The target is a type II toxin-antitoxin system RelE/ParE family toxin from unclassified Olsenella, or possibly one domain of it.

Target sequence: MARLLFSNQFLDDAATIWSPRVNEHLHGVLRMIERFPESGSACRRASITDQFGPGVRTCAISPFDLVYRYDRESDTVYLYGLVNQKRAR

Starting binder: MKEKLIKLIELLKNEDNYQSLATFDLIVNAKRALEAGNPAKALRIALDDYEENYRRTYRVASPEEKKYIEKRKDKYQEIIELLKEILKEMD

Modelled complex:
Amino acid sequence: MARLLFSNQFLDDAATIWSPRVNEHLHGVLRMIERFPESGSACRRASITDQFGPGVRTCAISPFDLVYRYDRESDTVYLYGLVNQKRAR
Amino acid sequence: MKEKLIKLIELLKNEDNYQSLATFDLIVNAKRALEAGNPAKALRIALDDYEENYRRTYRVASPEEKKYIEKRKDKYQEIIELLKEILKEMD
């Protein structure tokens, strides 16, 4: 399984989420990424790649997109943020 | 109480950026308690998951991994004791 590393921004973003349903979805996505780190969609949106760099992936957790990168050599997932889908377009 | 929550968050973040989901949950719930007065129940659940994750990880760890975990035992106990103090104060 891949190692998960959480940025400070990701931790702060997650702390703003009070909905039990959204939190359950977040946990499910994190477990999926841990086991299948390349399952997220390659991100082509400039608003996200300008902020987080090229080569990031996203997973939808409505109303957010989870943004991460996977480093295959170290088998490490870098969690960057949870971006509101309306603002990330 | 705020000082203890801030210290707890810093101790958890200094786990070399190598964090489990149990560590993630504990940090998030500590941040919620610090900023918005999160219910003690949520923090207690996160503590229980953190302790269970530590026990399970040690139980299945290789001899090399066990040595790493044992080197960090004092820090683990500090985190657990601090969190229990926080929970006692929230009651």

All structures and binding outcomes here are computed predictions, not measurements.

The first variant is R32K/E35V, and the modelled interface improves. The binder's Arg32 hydrogen-bonds to the target's Asn23 and the backbone of Ala14, Ala15 and Ile17. Lys32 keeps only the Ile17 bond, but still lies against Ala15 and Trp18. Val35 makes no lasting contact, yet it removes a negative charge near the target's Asp12, and that relief may outweigh the lost bonds. This variant becomes the reference.

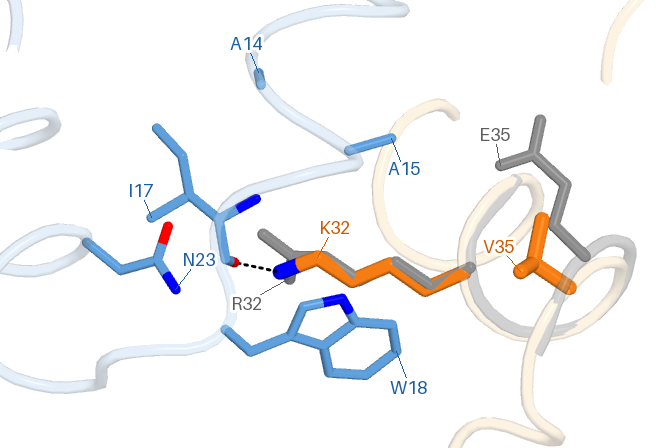
R32K/E35V beside target Ala14, Ala15, Ile17, Trp18 and Asn23, with old side chains in gray, new ones in orange and target residues in blue. Throughout, dashed lines are the polar contacts of just the one model drawn; the text follows the consensus of the predictions, so the two can differ.

With K31R/A36W, predicted binding is reduced. The binder's Lys31 touches target Leu11 and Ala15 and forms a salt bridge with Asp12. Arg31 contacts only Ala15, adding a backbone hydrogen bond there. Trp36 extends its position's reach from target Trp18 to Pro20, which apparently does not repay the lost salt bridge. The reference stays.

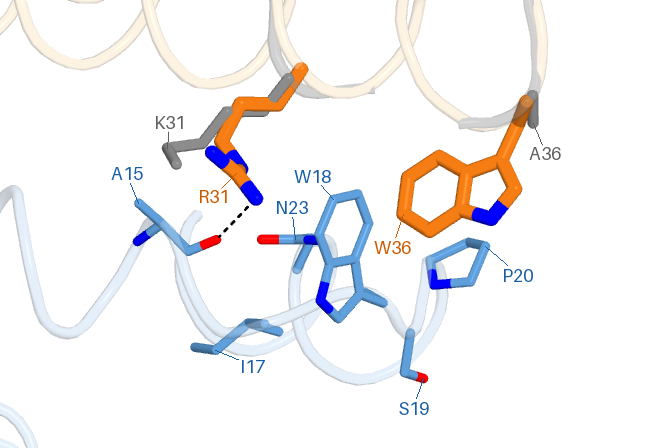
K31R/A36W near target Ala15, Trp18 and Pro20, with the old binder laid onto the new pose.

K32N/A36V makes predicted affinity fall sharply, leaving no reliable binding mode. Asparagine may be too short to reach the target's Ile17 backbone as Lys32 does, and valine could crowd target Trp18. Either change may be responsible, and both are dropped.

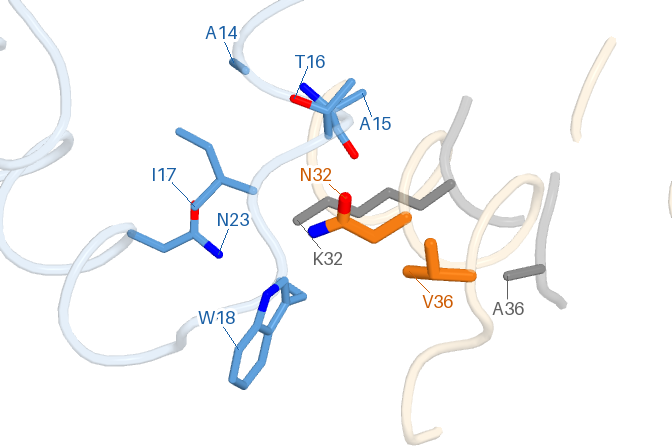
K32N/A36V with target Ala15, Ile17 and Trp18.

For K13R/F24V, the modelled interface deteriorates. The binder's Phe24 sits in a hydrophobic pocket lined by target Phe6, Phe10, Leu11, Ala14, Leu26 and Leu30, whereas the smaller valine reaches only Phe6. Arg13 trades a hydrogen bond with target Asn8 for one with the Phe6 backbone and touches Leu11. The underfilled pocket is the likelier cost, and the reference is kept.

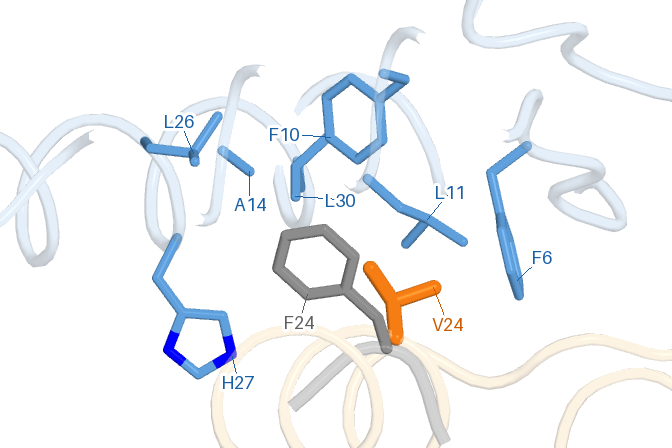
F24V among target Phe6, Phe10, Leu11, Ala14, Leu26 and Leu30.

Predicted binding is greatly reduced by F24W/K31Y, and the binder cannot be placed with confidence. Tryptophan may be too large for the pocket that holds Phe24, while tyrosine at 31 has no positive charge to pair with target Asp12. Neither change is retained.

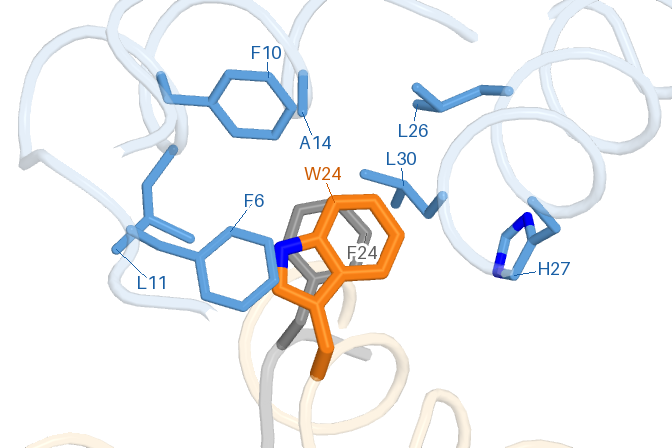
F24W with target Phe6, Phe10, Leu11, Leu26 and Leu30.

Next comes D25V/K71A, for which predicted affinity rises. Val25 gives up the aspartate's hydrogen bond to target His27 but still rests against it, perhaps avoiding the cost of stripping water from a charge. Position 71, in the binder's fourth helix, has no stable target contact in either form. Elsewhere, binder Asn17 now meets target Arg3, and binder Ser20 touches Leu4 and hydrogen-bonds to its backbone. These gains may also contribute, and both changes enter the reference.

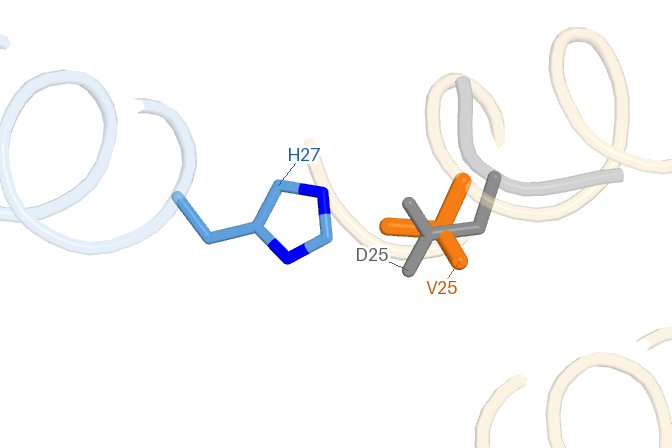
D25V next to target His27.

K13R/L21A lowers predicted affinity. Arg13 preserves the lysine's contacts with target Asn8 and Leu11. Ala21 keeps target Leu30 but loses Arg31, while its backbone bonds to Glu34. Binder Phe24 picks up target His27, but the contacts just gained by Asn17 and Ser20 disappear. Alanine probably leaves this patch too thinly covered, although K13R is common to this setback and an earlier one. The reference holds.

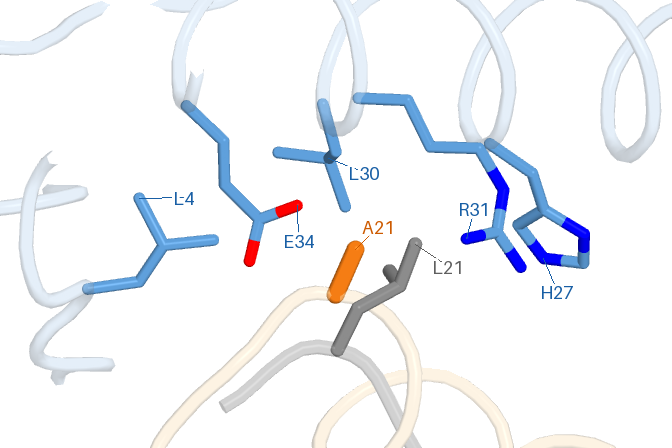
L21A near target Leu4, Leu30, Arg31 and Glu34.

Under F24R/A36L, the modelled interface deteriorates badly, and no trustworthy complex emerges. Arginine would put a charge in the target's hydrophobic pocket, a more plausible cause than leucine at 36, where the alanine only grazes target Trp18. The variant is discarded.

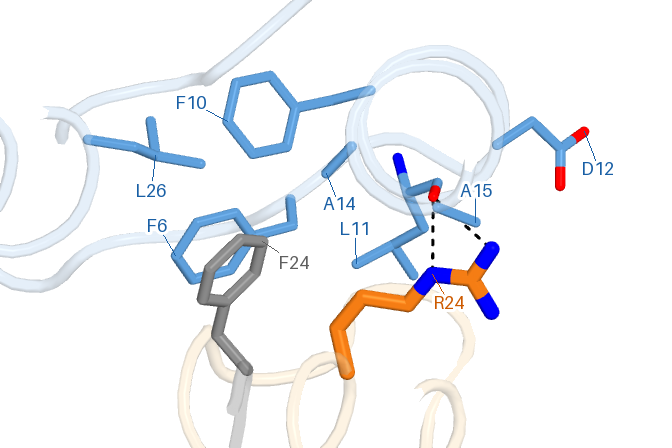
F24R with target Phe6, Phe10, Leu11, Ala14 and Leu26.

With P39L/L83V, predicted binding is improved. Pro39, in a binder loop, has no lasting contact, whereas Leu39 reaches the target's Trp18. Covering that aromatic ring with a nonpolar side chain plausibly explains the gain, though an indirect effect of Val83, which makes no stable target contact, cannot be excluded. Binder Tyr18 also replaces Asn17 against target Arg3. This is the new reference.

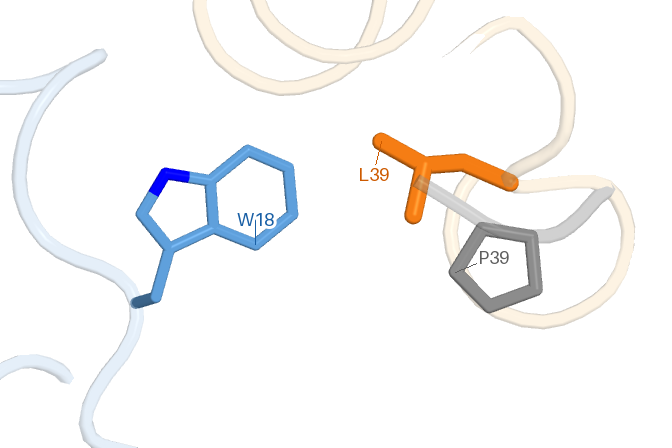
P39L beside target Trp18.

F24Y/K32R sends predicted affinity steeply down. Tyr24 keeps most of the pocket contacts but loses target Leu26, and binder Val25 slips off His27. Arg32 recovers the hydrogen bonds it made in the starting design. Suspicion therefore falls mainly on the tyrosine hydroxyl, a polar group in nonpolar surroundings, though arginine may share the cost. Both changes are set aside.

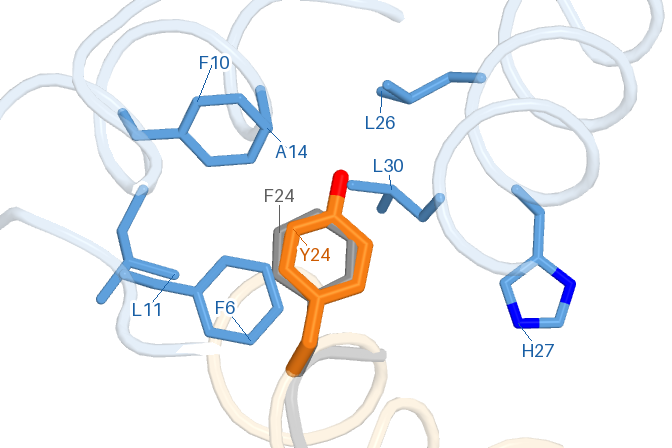
F24Y among target Phe6, Phe10, Leu11, Leu26 and Leu30.

The pair I27L/K32M greatly reduces predicted binding and yields no dependable docked structure. Methionine resembles lysine in length, but its side chain cannot donate a hydrogen bond to the target's Ile17 backbone. Leucine also reshapes the surface that binder Ile27 presents to target Leu11. The effects cannot be separated, and the reference stands.

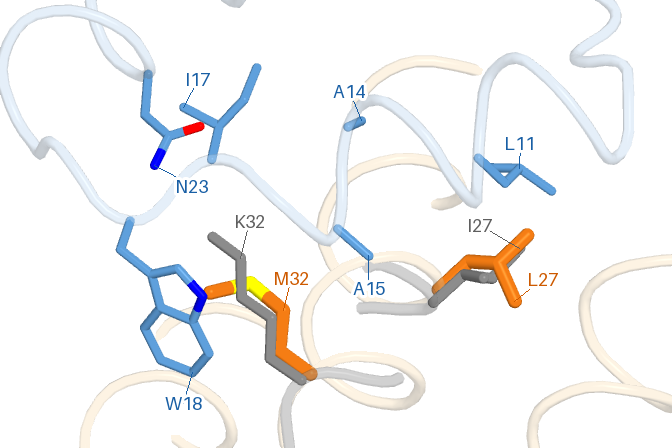
I27L/K32M with target Leu11, Ala15, Ile17 and Trp18.

After N14G/L21V, predicted binding is essentially unchanged. Binder position 14 has no consistent target contact, and Val21 meets target Leu30 and Arg31 as leucine does. Binder Phe24 gains target His27, while Tyr18 loses Arg3. Valine seems large enough here, but with no clear gain the reference remains.

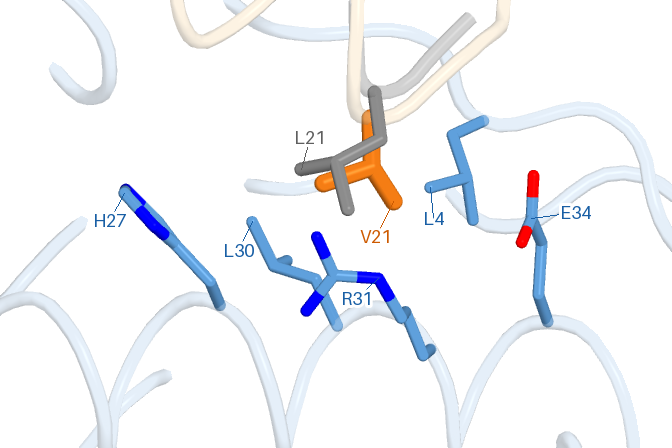
L21V near target His27, Leu30 and Arg31.

The modelled interface deteriorates severely with K13Y/K31A. Tyr13 still touches target Leu11 but loses the hydrogen bond to Asn8. Ala31 is too short for any of the lysine's contacts, including the salt bridge to target Asp12, and binder Leu39 also leaves Trp18. Losing both polar links probably drives the decline, so the lysines stay.

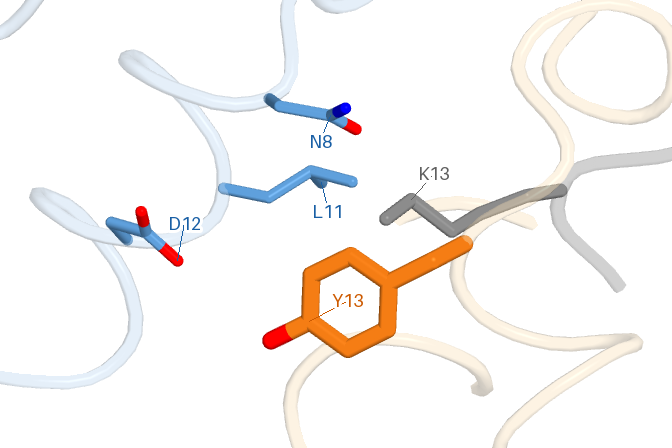
K13Y beside target Asn8, Leu11 and Asp12.

L21V/Y68E leaves predicted affinity about level. Val21 again keeps target Leu30 and Arg31, and binder Phe24 again picks up His27. Position 68 makes no stable target contact with either side chain. The repeat supports valine as a tolerated substitute at 21, though the variant is not adopted.

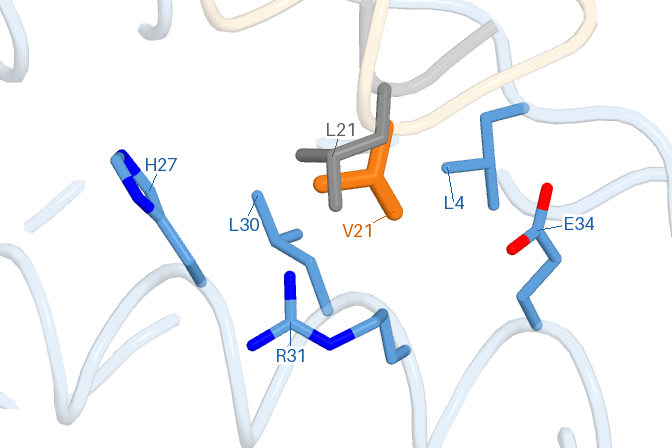
L21V with target His27, Leu30 and Arg31.

Predicted affinity falls heavily for L21F/K32T, whose placement on the target is uncertain. A phenyl ring may not fit against target Leu30 and Arg31 where leucine and valine do, and threonine is probably too short to bond to the Ile17 backbone. Neither change is carried forward.

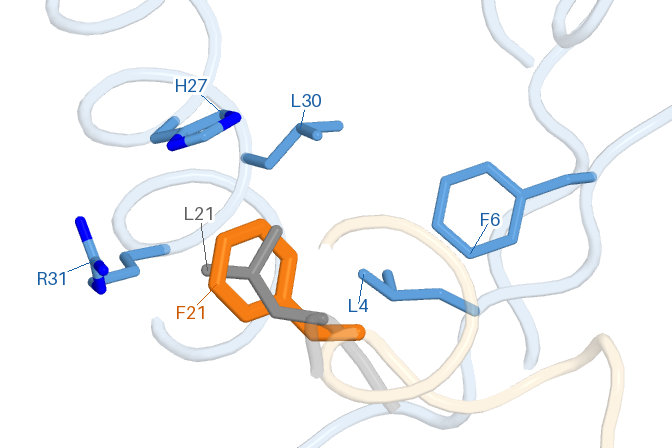
L21F near target Leu4, Leu30 and Arg31.

With N17K/V28F, predicted binding is much reduced, and no convincing complex forms. The binder's Val28 lies against target Ala14 and Ala15, where a large ring could push the helices apart. Lysine at 17 may also be repelled by the nearby target Arg3. The reference is unchanged.

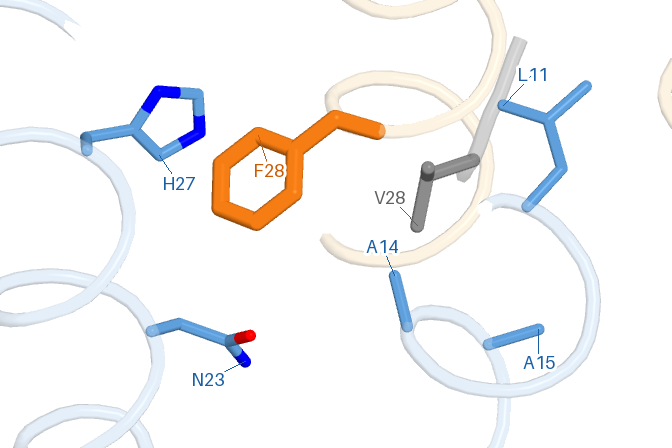
V28F with target Leu11, Ala14 and Ala15.

The best design is the reference carrying D25V/R32K/E35V/P39L/K71A/L83V. Its modelled interface is confident and much improved over the start.

Final binder: MKEKLIKLIELLKNEDNYQSLATFVLIVNAKKALVAGNLAKALRIALDDYEENYRRTYRVASPEEKKYIEARKDKYQEIIELVKEILKEMD

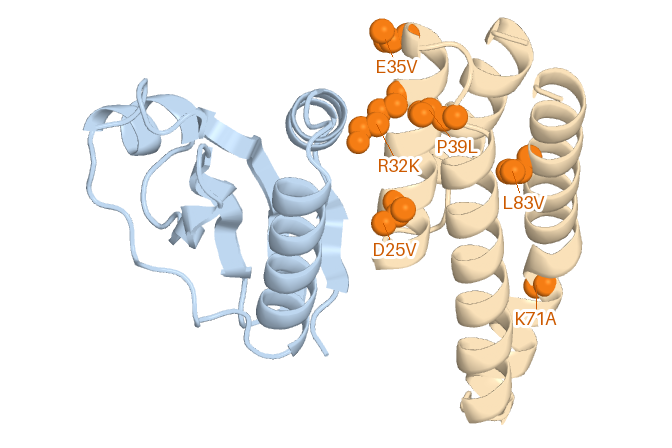
The whole final complex, with the target in pale blue, the binder in pale orange and side chains that differ from the start as orange spheres.

The predictions favor an interface carried by the binder's second helix, with Phe24 filling the target's hydrophobic pocket. Around it they favor aliphatic side chains: leucine or valine at 21 against target Leu30 and Arg31, Val25 against His27, Ile27 against Leu11, and Val28 against Ala14 and Ala15. Leu39 extends this cover to target Trp18. The preferred polar links come from binder lysines, with Lys13 bonding to Asn8, Lys31 pairing with Asp12, and Lys32 reaching the Ile17 backbone.

The predictions disfavor smaller, larger or more polar replacements for Phe24, aromatic bulk at 21 or 28, loss of the salt bridge at 31, uncharged residues at 32, and an acid at 35 near target Asp12. Because every variant pairs two changes, each preference for a single position remains an inference.